# Fitting a minibinder to a DUF86 protein

How do you get a small protein to hold on to a mostly helical surface where greasy side chains sit right beside charged ones? Covering the greasy parts can be rewarding, but any charge stripped of its water needs a new partner. That is the problem posed by our target, a DUF86 domain-containing protein from Planctomycetota.

Here is the target sequence: MPRSEAQRLQDMRDACERIAGFLAGMDVDAFRADQRTIRAVLYDLVVLGEAAKGISPETRARFPHVPWKAVAGMKDVATHQYHGIMLELVWETVTVRVPELLRALT

And here is our starting design, a 70-residue minibinder: NPSAEEAELKDIGSKVSLAYYLAMENENEDKDKIDERIRSFEDTIKTSTNPAVISMARFGKSLLEDLRDQ

The predicted pose of the binder on its target:
């Protein structure tokens, strides 16, 4: 059965919560050195982006403070991460933007 | 001294990070400035021989086109 938009919104909230858990007690230097955490975070950015792409314009209008196009682009941030070149963008996204997104979706 | 490849990747990474920041903040940047940044990405797509740089430039361009067209 296809996933509903409610299920996609829940997938987004769950991914935000997992990312917060992965990063607990971590600074950017620890993050940069922790390839397992980086990979886990990048995977959940893909989950966020894919789920956001499946949300209709009507449902997006219910969450006007969510920057839907940029959230959908989180998959592209993750998949264009060549040799850690965009790692500072990843760090800002997951420590600043993802918590803001979770609040906006709750 | 970083290699020419590494320098090119860092340059495009900075430009894409700015484009992503503008899109995430939904910044009301001057359309002429947005077009200038888009042309910079287009130039990179035309001139770079590095597939990763081209891919990043296409992503940055796409973000700014969406921002401009809102």
């Amino acid at each position: 059965m296809p996933r509903s938009e409610a299920q996609r919104l829940q997938d987004m909230r769950d991914a935000c919560e997992r990312i917060a858990g992965f990063l607990a007690g971590m600074d950017v230097d620890a993050f940069r050195a922790d390839q397992r955490t980086i990979r886990a975070v990048l995977y959940d950015l893909v989950v966020l982006g894919e789920a956001a792409k499946g949300i209709s314009p009507e449902t997006r209008a219910r969450f006007p403070h969510v920057p839907w196009k940029a959230v959908a682009g989180m998959k592209d941030v993750a998949t264009h991460q060549y040799h850690g070149i965009m790692l500072e963008l990843v760090w800002e996204t997951v420590t600043v933007r993802v918590p803001e997104l979770l609040r906006a979706l709750t | 001294n970083p290699s020419a490849e590494e320098a090119e990747l860092k340059d495009i990474g900075s430009k894409v990070s700015l484009a992503y920041y503008l899109a995430m903040e939904n910044e009301n940047e001057d359309k002429d400035k947005i077009d200038e940044r888009i042309r910079s990405f287009e130039d990179t797509i035309k001139t770079s021989t590095n597939p990763a740089v081209i891919s990043m430039a296409r992503f940055g361009k796409s973000l700014l086109e969406d921002l401009r067209d809102q």

Everything we will see, structures and binding effects alike, is computed rather than measured. Each variant is built on the best design so far, which we call the reference, and compared with it. Changes are always in the binder. At the outset, the model cannot place that binder on the target with confidence.

## 1. Y20F/S55N

After Y20F/S55N, predicted binding remains comparable. The binder loses a hydroxyl in helix 1 and swaps another for an amide in helix 3. Neither version has a reliable placement, so we have no contacts to compare, and we keep the starting design.

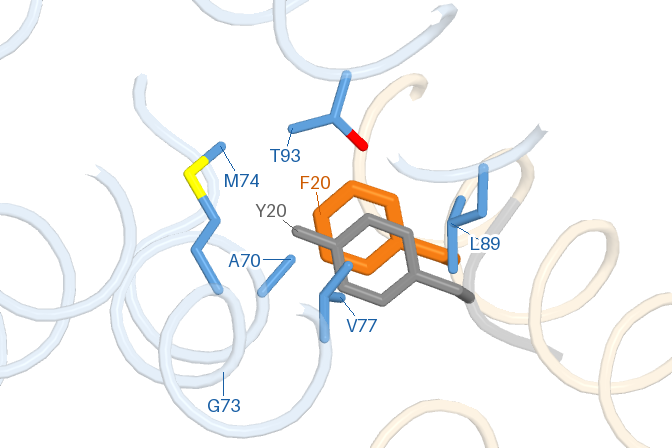
Y20F near target A70, G73, M74, V77, L89 and T93, with the old side chain gray, the new one orange and target residues blue. Here and below, any dashes link polar atoms that lie close in one sampled model; the text follows the consensus of the predictions, so the two can differ.

## 2. K10E/Y21R/E25D

With K10E/Y21R/E25D in place, predicted binding is far stronger than for the reference. Now we have a pose to look at. The binder's R21 lies against target L89 and forms a salt bridge with E92, while its D25 pairs with target R97. E10 makes no consistent contact.

Notice that helix 1 offers a positive charge to an acid and a negative charge to a base. That match plausibly sets its position, although we cannot divide the credit among the changes. This variant becomes the reference.

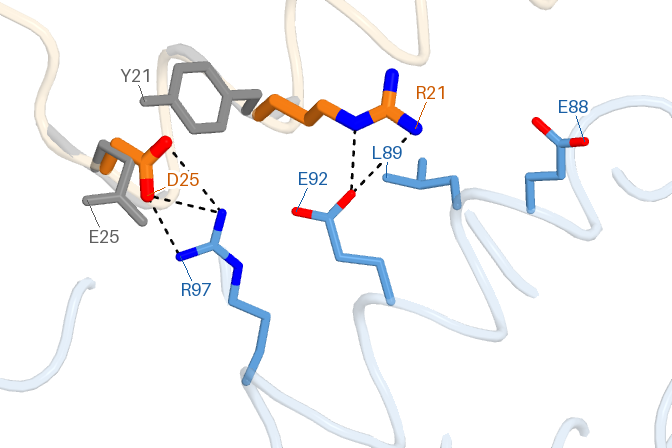
Y21R and E25D with target E88, L89, E92 and R97.

## 3. A52G/F59A

Following A52G/F59A, the binder is expected to bind less tightly. Both changes trim helix 3. The ring of F59 covers target G73, D76 and V77, whereas alanine contacts only H80. Position 52 goes from resting on target Y82 to grazing it.

The pose shifts, and although binder Y20 finds a hydrogen bond to target T93, it loses A70. The binder's D66 also comes close to a like charge, target D76. Lost packing and repulsion could both contribute, and we keep the reference.

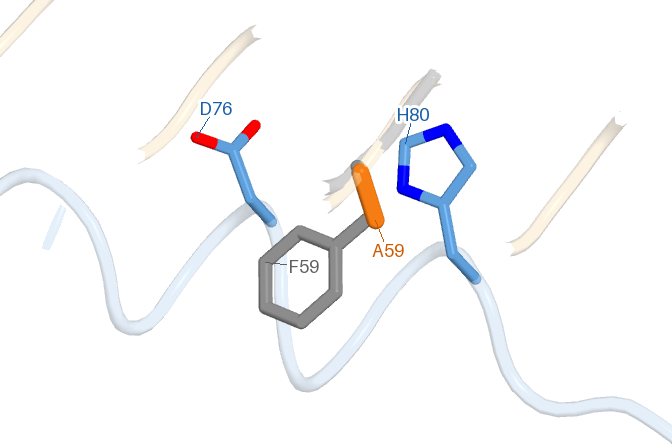
F59A with target D76 and H80, the old binder laid onto the new pose.

## 4. L9G/S17I

Following L9G/S17I, predicted affinity decreases sharply. In the reference, binder L9 sits against target I85 and S17 against L89; the variant has no trustworthy pose. Glycine removes a hydrophobic side chain, and both glycine and the β-branched isoleucine may strain helix 1. Either could be responsible, and neither is kept.

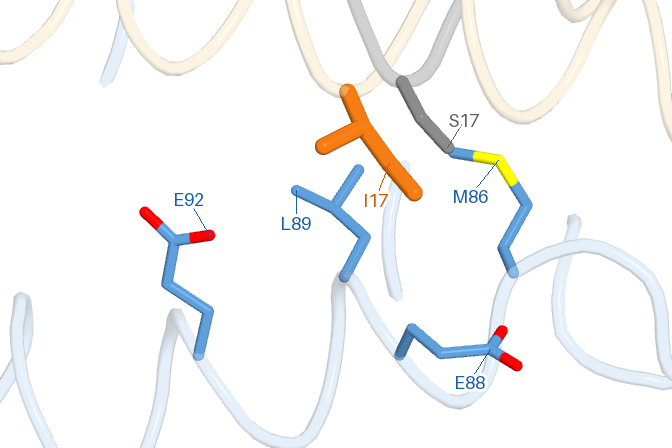
S17I with target M86, E88, L89 and E92.

## 5. Q70N

The predicted outcome of Q70N is a loss of binding. We have shortened the binder's last residue by one methylene. Glutamine has no lasting contact here, and asparagine only brushes target K69, so the contacts do not explain the result. The reference stands.

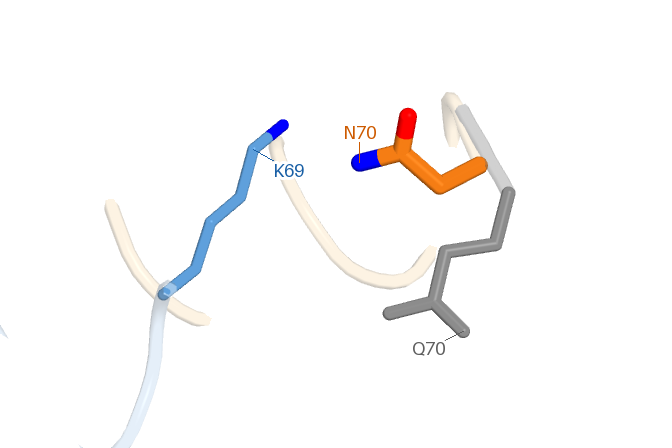
Q70N beside target K69.

## 6. S17V/R21Y/A52I

After S17V/R21Y/A52I, computed binding deteriorates greatly. In the reference, binder S17 and R21 both touch target L89, R21 pairs with E92, and A52 meets Y82. Afterwards, the model can no longer settle on a pose.

Tyrosine cannot make that salt bridge, and it returns position 21 to its identity in the poorly placed starting design. That makes it a suspect, but two β-branched residues arrive with it. We set all three aside.

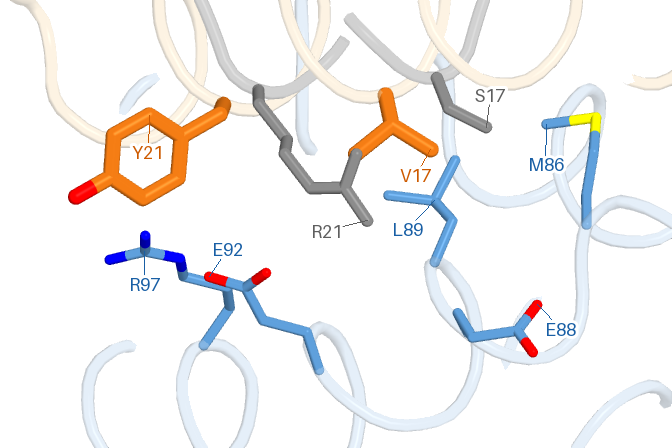
R21Y and S17V with target M86, E88, L89, E92 and R97.

## 7. Y20I/S55L

With Y20I/S55L in place, predicted binding is far weaker. Consider what we give up. The binder's Y20 spreads over target A70, G73, V77 and L89 and hydrogen-bonds to the backbone of A70, while S55 hydrogen-bonds to target H80.

The replacement side chains can make no such bonds, and isoleucine lacks the ring's reach. That may be why the pose becomes uncertain. We stay with the reference.

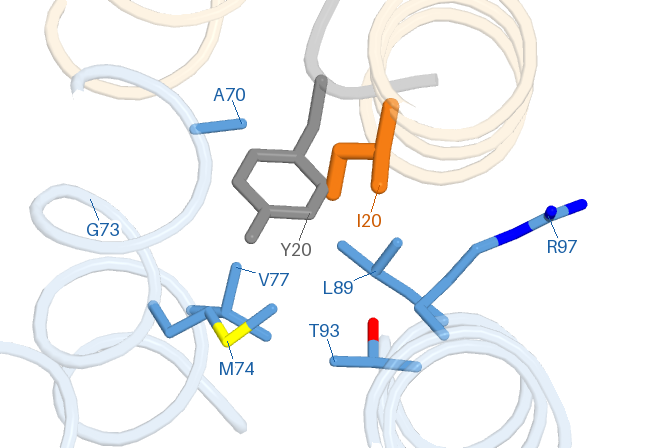
Y20I with target A70, G73, M74, V77, L89, T93 and R97.

## 8. S17R/A23L

Following S17R/A23L, the binder is predicted to bind more tightly. R17 keeps serine's contact with target L89 and adds a hydrogen bond to the backbone of I85. Where alanine only skims target P67 and A70, L23 rests firmly against K69 and A70. Elsewhere, binder R21 leaves L89, and F59 trades G73 for H80.

Both new side chains suit a helix and reach farther, which probably helps them span the gap to the target. We carry the pair forward as the new reference.

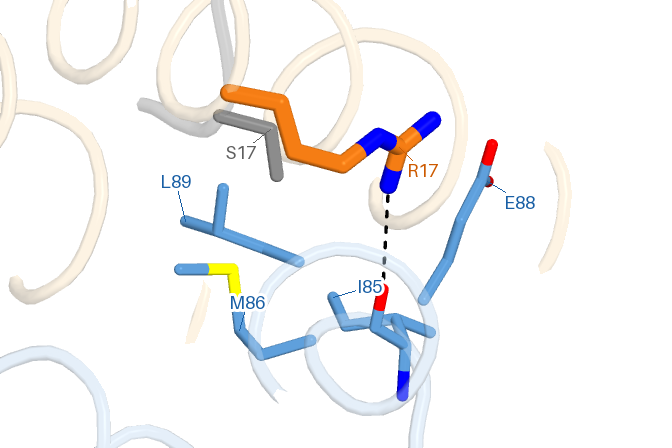
S17R with target I85, M86, E88 and L89.

## 9. D69S/Q70N

Following D69S/Q70N, predicted affinity decreases. The binder's D69 loses its light touch on target K69 on becoming serine, while position 70 keeps its contact with that lysine. Farther off, binder R17 and Y20 lose their hydrogen bonds to the target backbone, though Y20 gains one to T93.

Removing an acid near a lysine might matter, but Q70N has already lowered predicted binding by itself. We keep neither change.

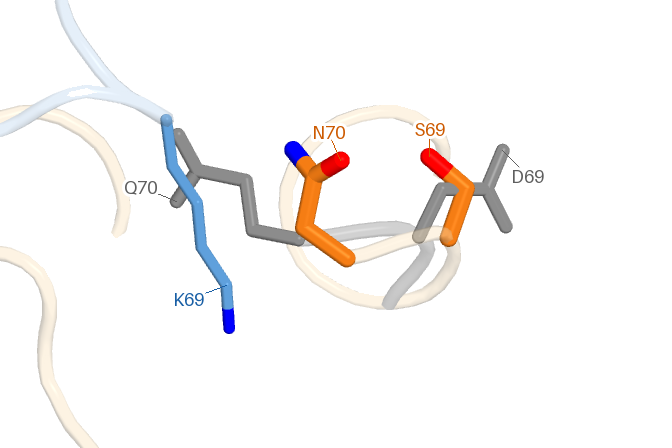
Q70N and D69S beside target K69, the old binder laid onto the new pose.

## 10. D66T

The predicted outcome of D66T is a gain in binding, and here we can credit a single change. Aspartate lies against target K69; threonine instead meets A72 and hydrogen-bonds to D76. A neutral hydroxyl can partner that acid where another carboxylate would be repelled, which is a likely explanation.

The pose shifts too. Binder Y20 gains target E92 and a hydrogen bond to the T93 backbone. R17 now leans on I85, giving up its backbone bond and L89, and V16 leaves target M86. This is our new reference.

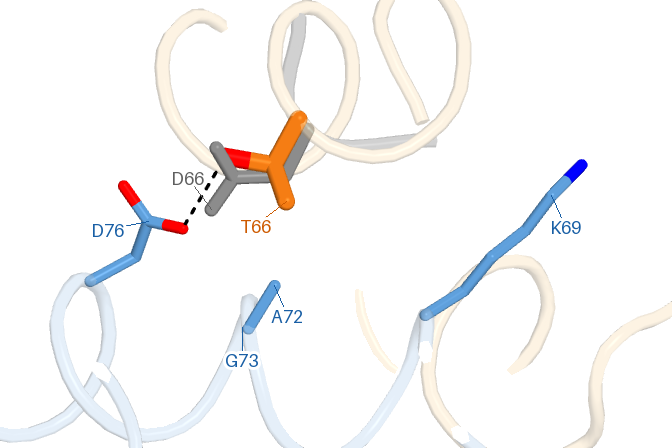
D66T with target K69, A72, G73 and D76, the old binder laid onto the new pose.

## 11. Q70N

After Q70N on this reference, predicted binding remains comparable. Glutamine now rests against target K69 and A72, and the shorter asparagine only grazes them, apparently at little cost. So the same change can read differently in a different background. We retain Q70.

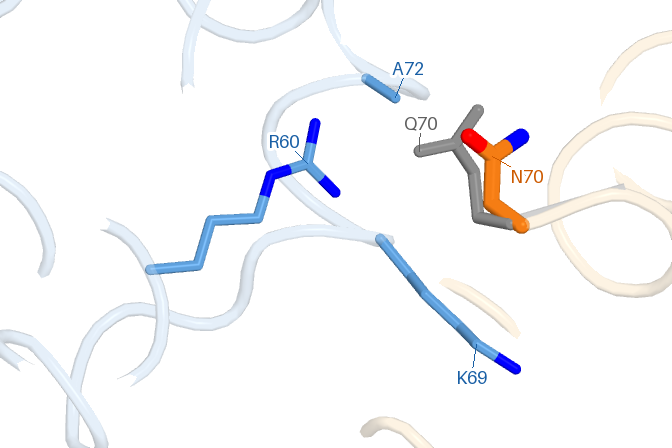
Q70N with target R60, K69 and A72.

## 12. F59H/S62L

With F59H/S62L in place, modelled binding is weaker. The binder's F59 nestles among target D76, V77, H80, M86 and L89. Histidine keeps M86, touches T79 and hydrogen-bonds to the D76 backbone, but loses V77, H80 and L89. Meanwhile, L62 merely presses on D76, where serine makes a hydrogen bond. Binder A52 and M56 also lose target H83 and M86, respectively.

We seem to have put a polar ring in a greasy spot and a greasy side chain against an acid. The reference stays.

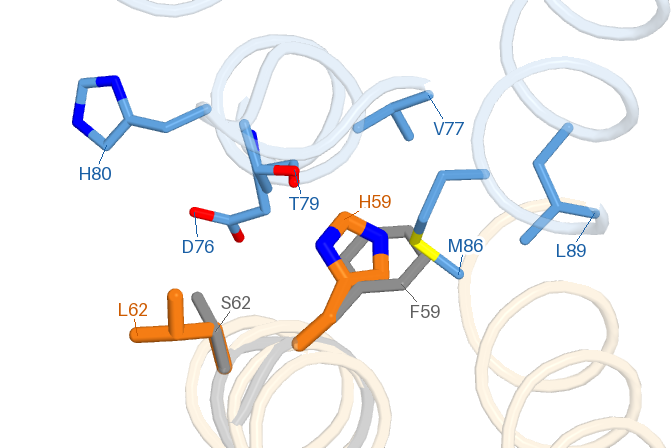
F59H and S62L with target D76, V77, T79, H80, M86 and L89.

## 13. S55E

Following S55E, the binder is expected to bind about as tightly as the reference. Serine by now only brushes target Q81, H83 and M86. Glutamate brushes just M86, and binder A52 loses H83. Position 55 appears peripheral enough in this pose to tolerate a charge, and we keep serine.

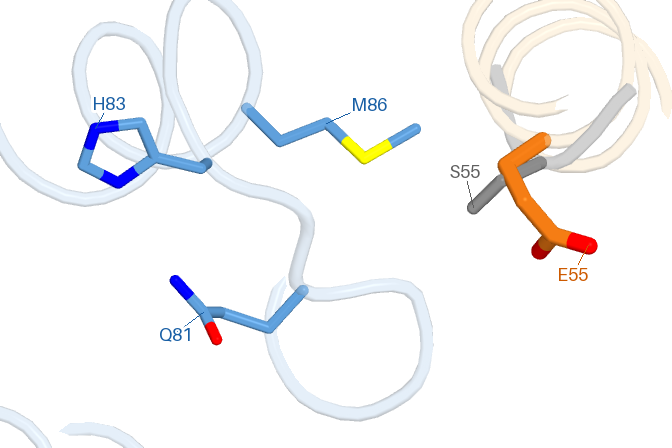
S55E with target Q81, H83 and M86.

## 14. L23H/Q70N

Following L23H/Q70N, predicted affinity decreases steeply. Leucine lies against target K69 and G73, whereas histidine contacts A70 instead. N70 holds K69 but loses A72. Binder Y20 also loses target V77, and T66 loses A72.

Since Q70N alone makes little difference on this reference, suspicion falls on L23H or the combination. A flat, polar ring may fit this shallow surface less well than leucine. We discard both changes.

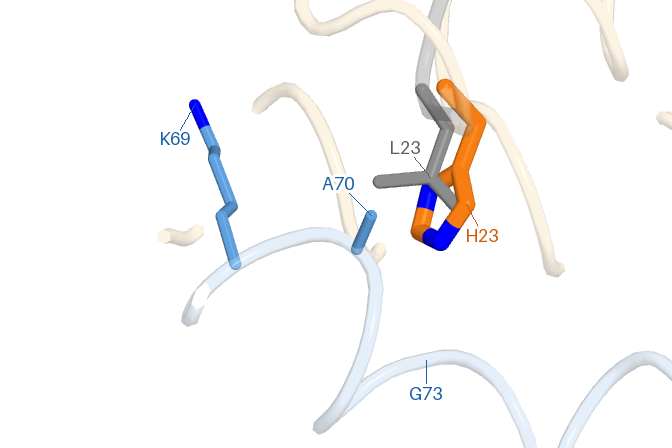
L23H with target K69, A70 and G73.

## 15. V16K/S62G

The predicted outcome of V16K/S62G is a large loss of binding. The binder's V16 sits on target I85 and S62 hydrogen-bonds to D76. The variant adopts a different pose, with K16 making no persistent contact and G62 just skimming target P67. Losing a hydrophobic contact and a polar anchor together may be what dislodges it. The reference is unchanged.

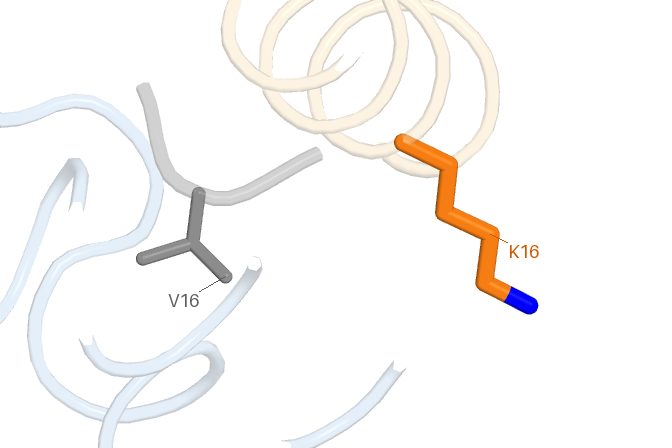
V16K, with the old binder laid onto the new pose and no target residue close enough to be drawn.

## 16. M24Y/D25V/M56Y

After M24Y/D25V/M56Y, predicted binding deteriorates severely. At position 24, tyrosine keeps methionine's contacts with target A70, M74 and R97, trades G73 for V77, and hydrogen-bonds to the A70 backbone. Y56 keeps target I85 and M86 and adds H83, including a backbone hydrogen bond.

But V25 hardly reaches target R97, so the salt bridge is gone. Binder Y20 loses V77, and T66 and Q70 both lose A72. The lost charge pair, crowding by the rings, or both may outweigh the new bonds. None of these changes is kept.

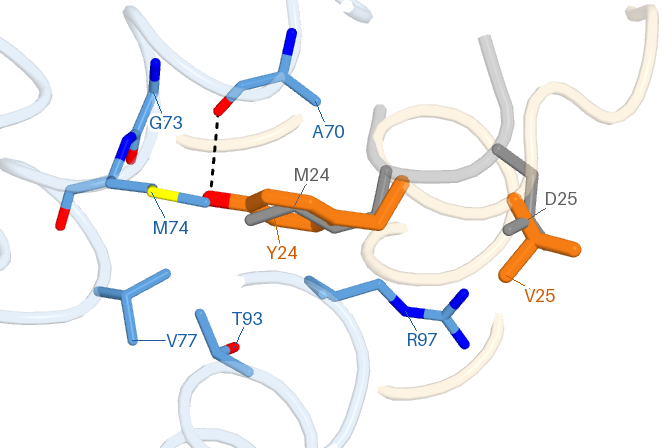
M24Y and D25V with target A70, G73, M74, V77, T93 and R97.

## What this target wants

The best design is variant 10, carrying K10E/S17R/Y21R/A23L/E25D/D66T. It is predicted to bind far better than the start, with a confidently modelled interface.

Here is its sequence: NPSAEEAELEDIGSKVRLAYRLLMDNENEDKDKIDERIRSFEDTIKTSTNPAVISMARFGKSLLETLRDQ

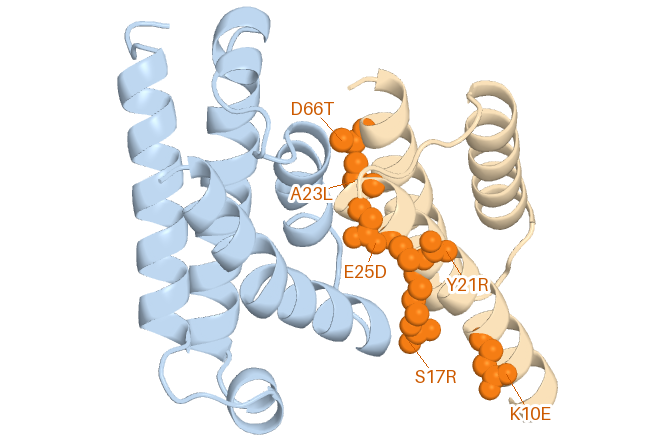
The final complex, with the target pale blue, the binder pale orange and side chains that differ from the start as orange spheres.

The predictions favor a hydrophobic center supplied by helices 1 and 3. The binder's Y20 and F59 cover target V77 and L89, with the tyrosine also hydrogen-bonding to T93. Around them, binder L23 and M24 fit the surface near target G73, while V16 and M56 meet I85.

At the edges, they favor matched polar groups: binder R17 for target E88, D25 for R97, and the small hydroxyls of S62 and T66 for D76. R21 belongs to the set of changes that first gives a pose, though it is not among the final contacts. Position 55 tolerates glutamate, and position 70 is sensitive to context.

The clearest thing to avoid is an acid at binder position 66, near target D76. The predictions also disfavor variants that shrink the central rings, make the hydrophobic contacts polar, remove the charge pairs or put glycine in the helices. Those warnings come from combined changes, so take them as patterns rather than verdicts on single residues.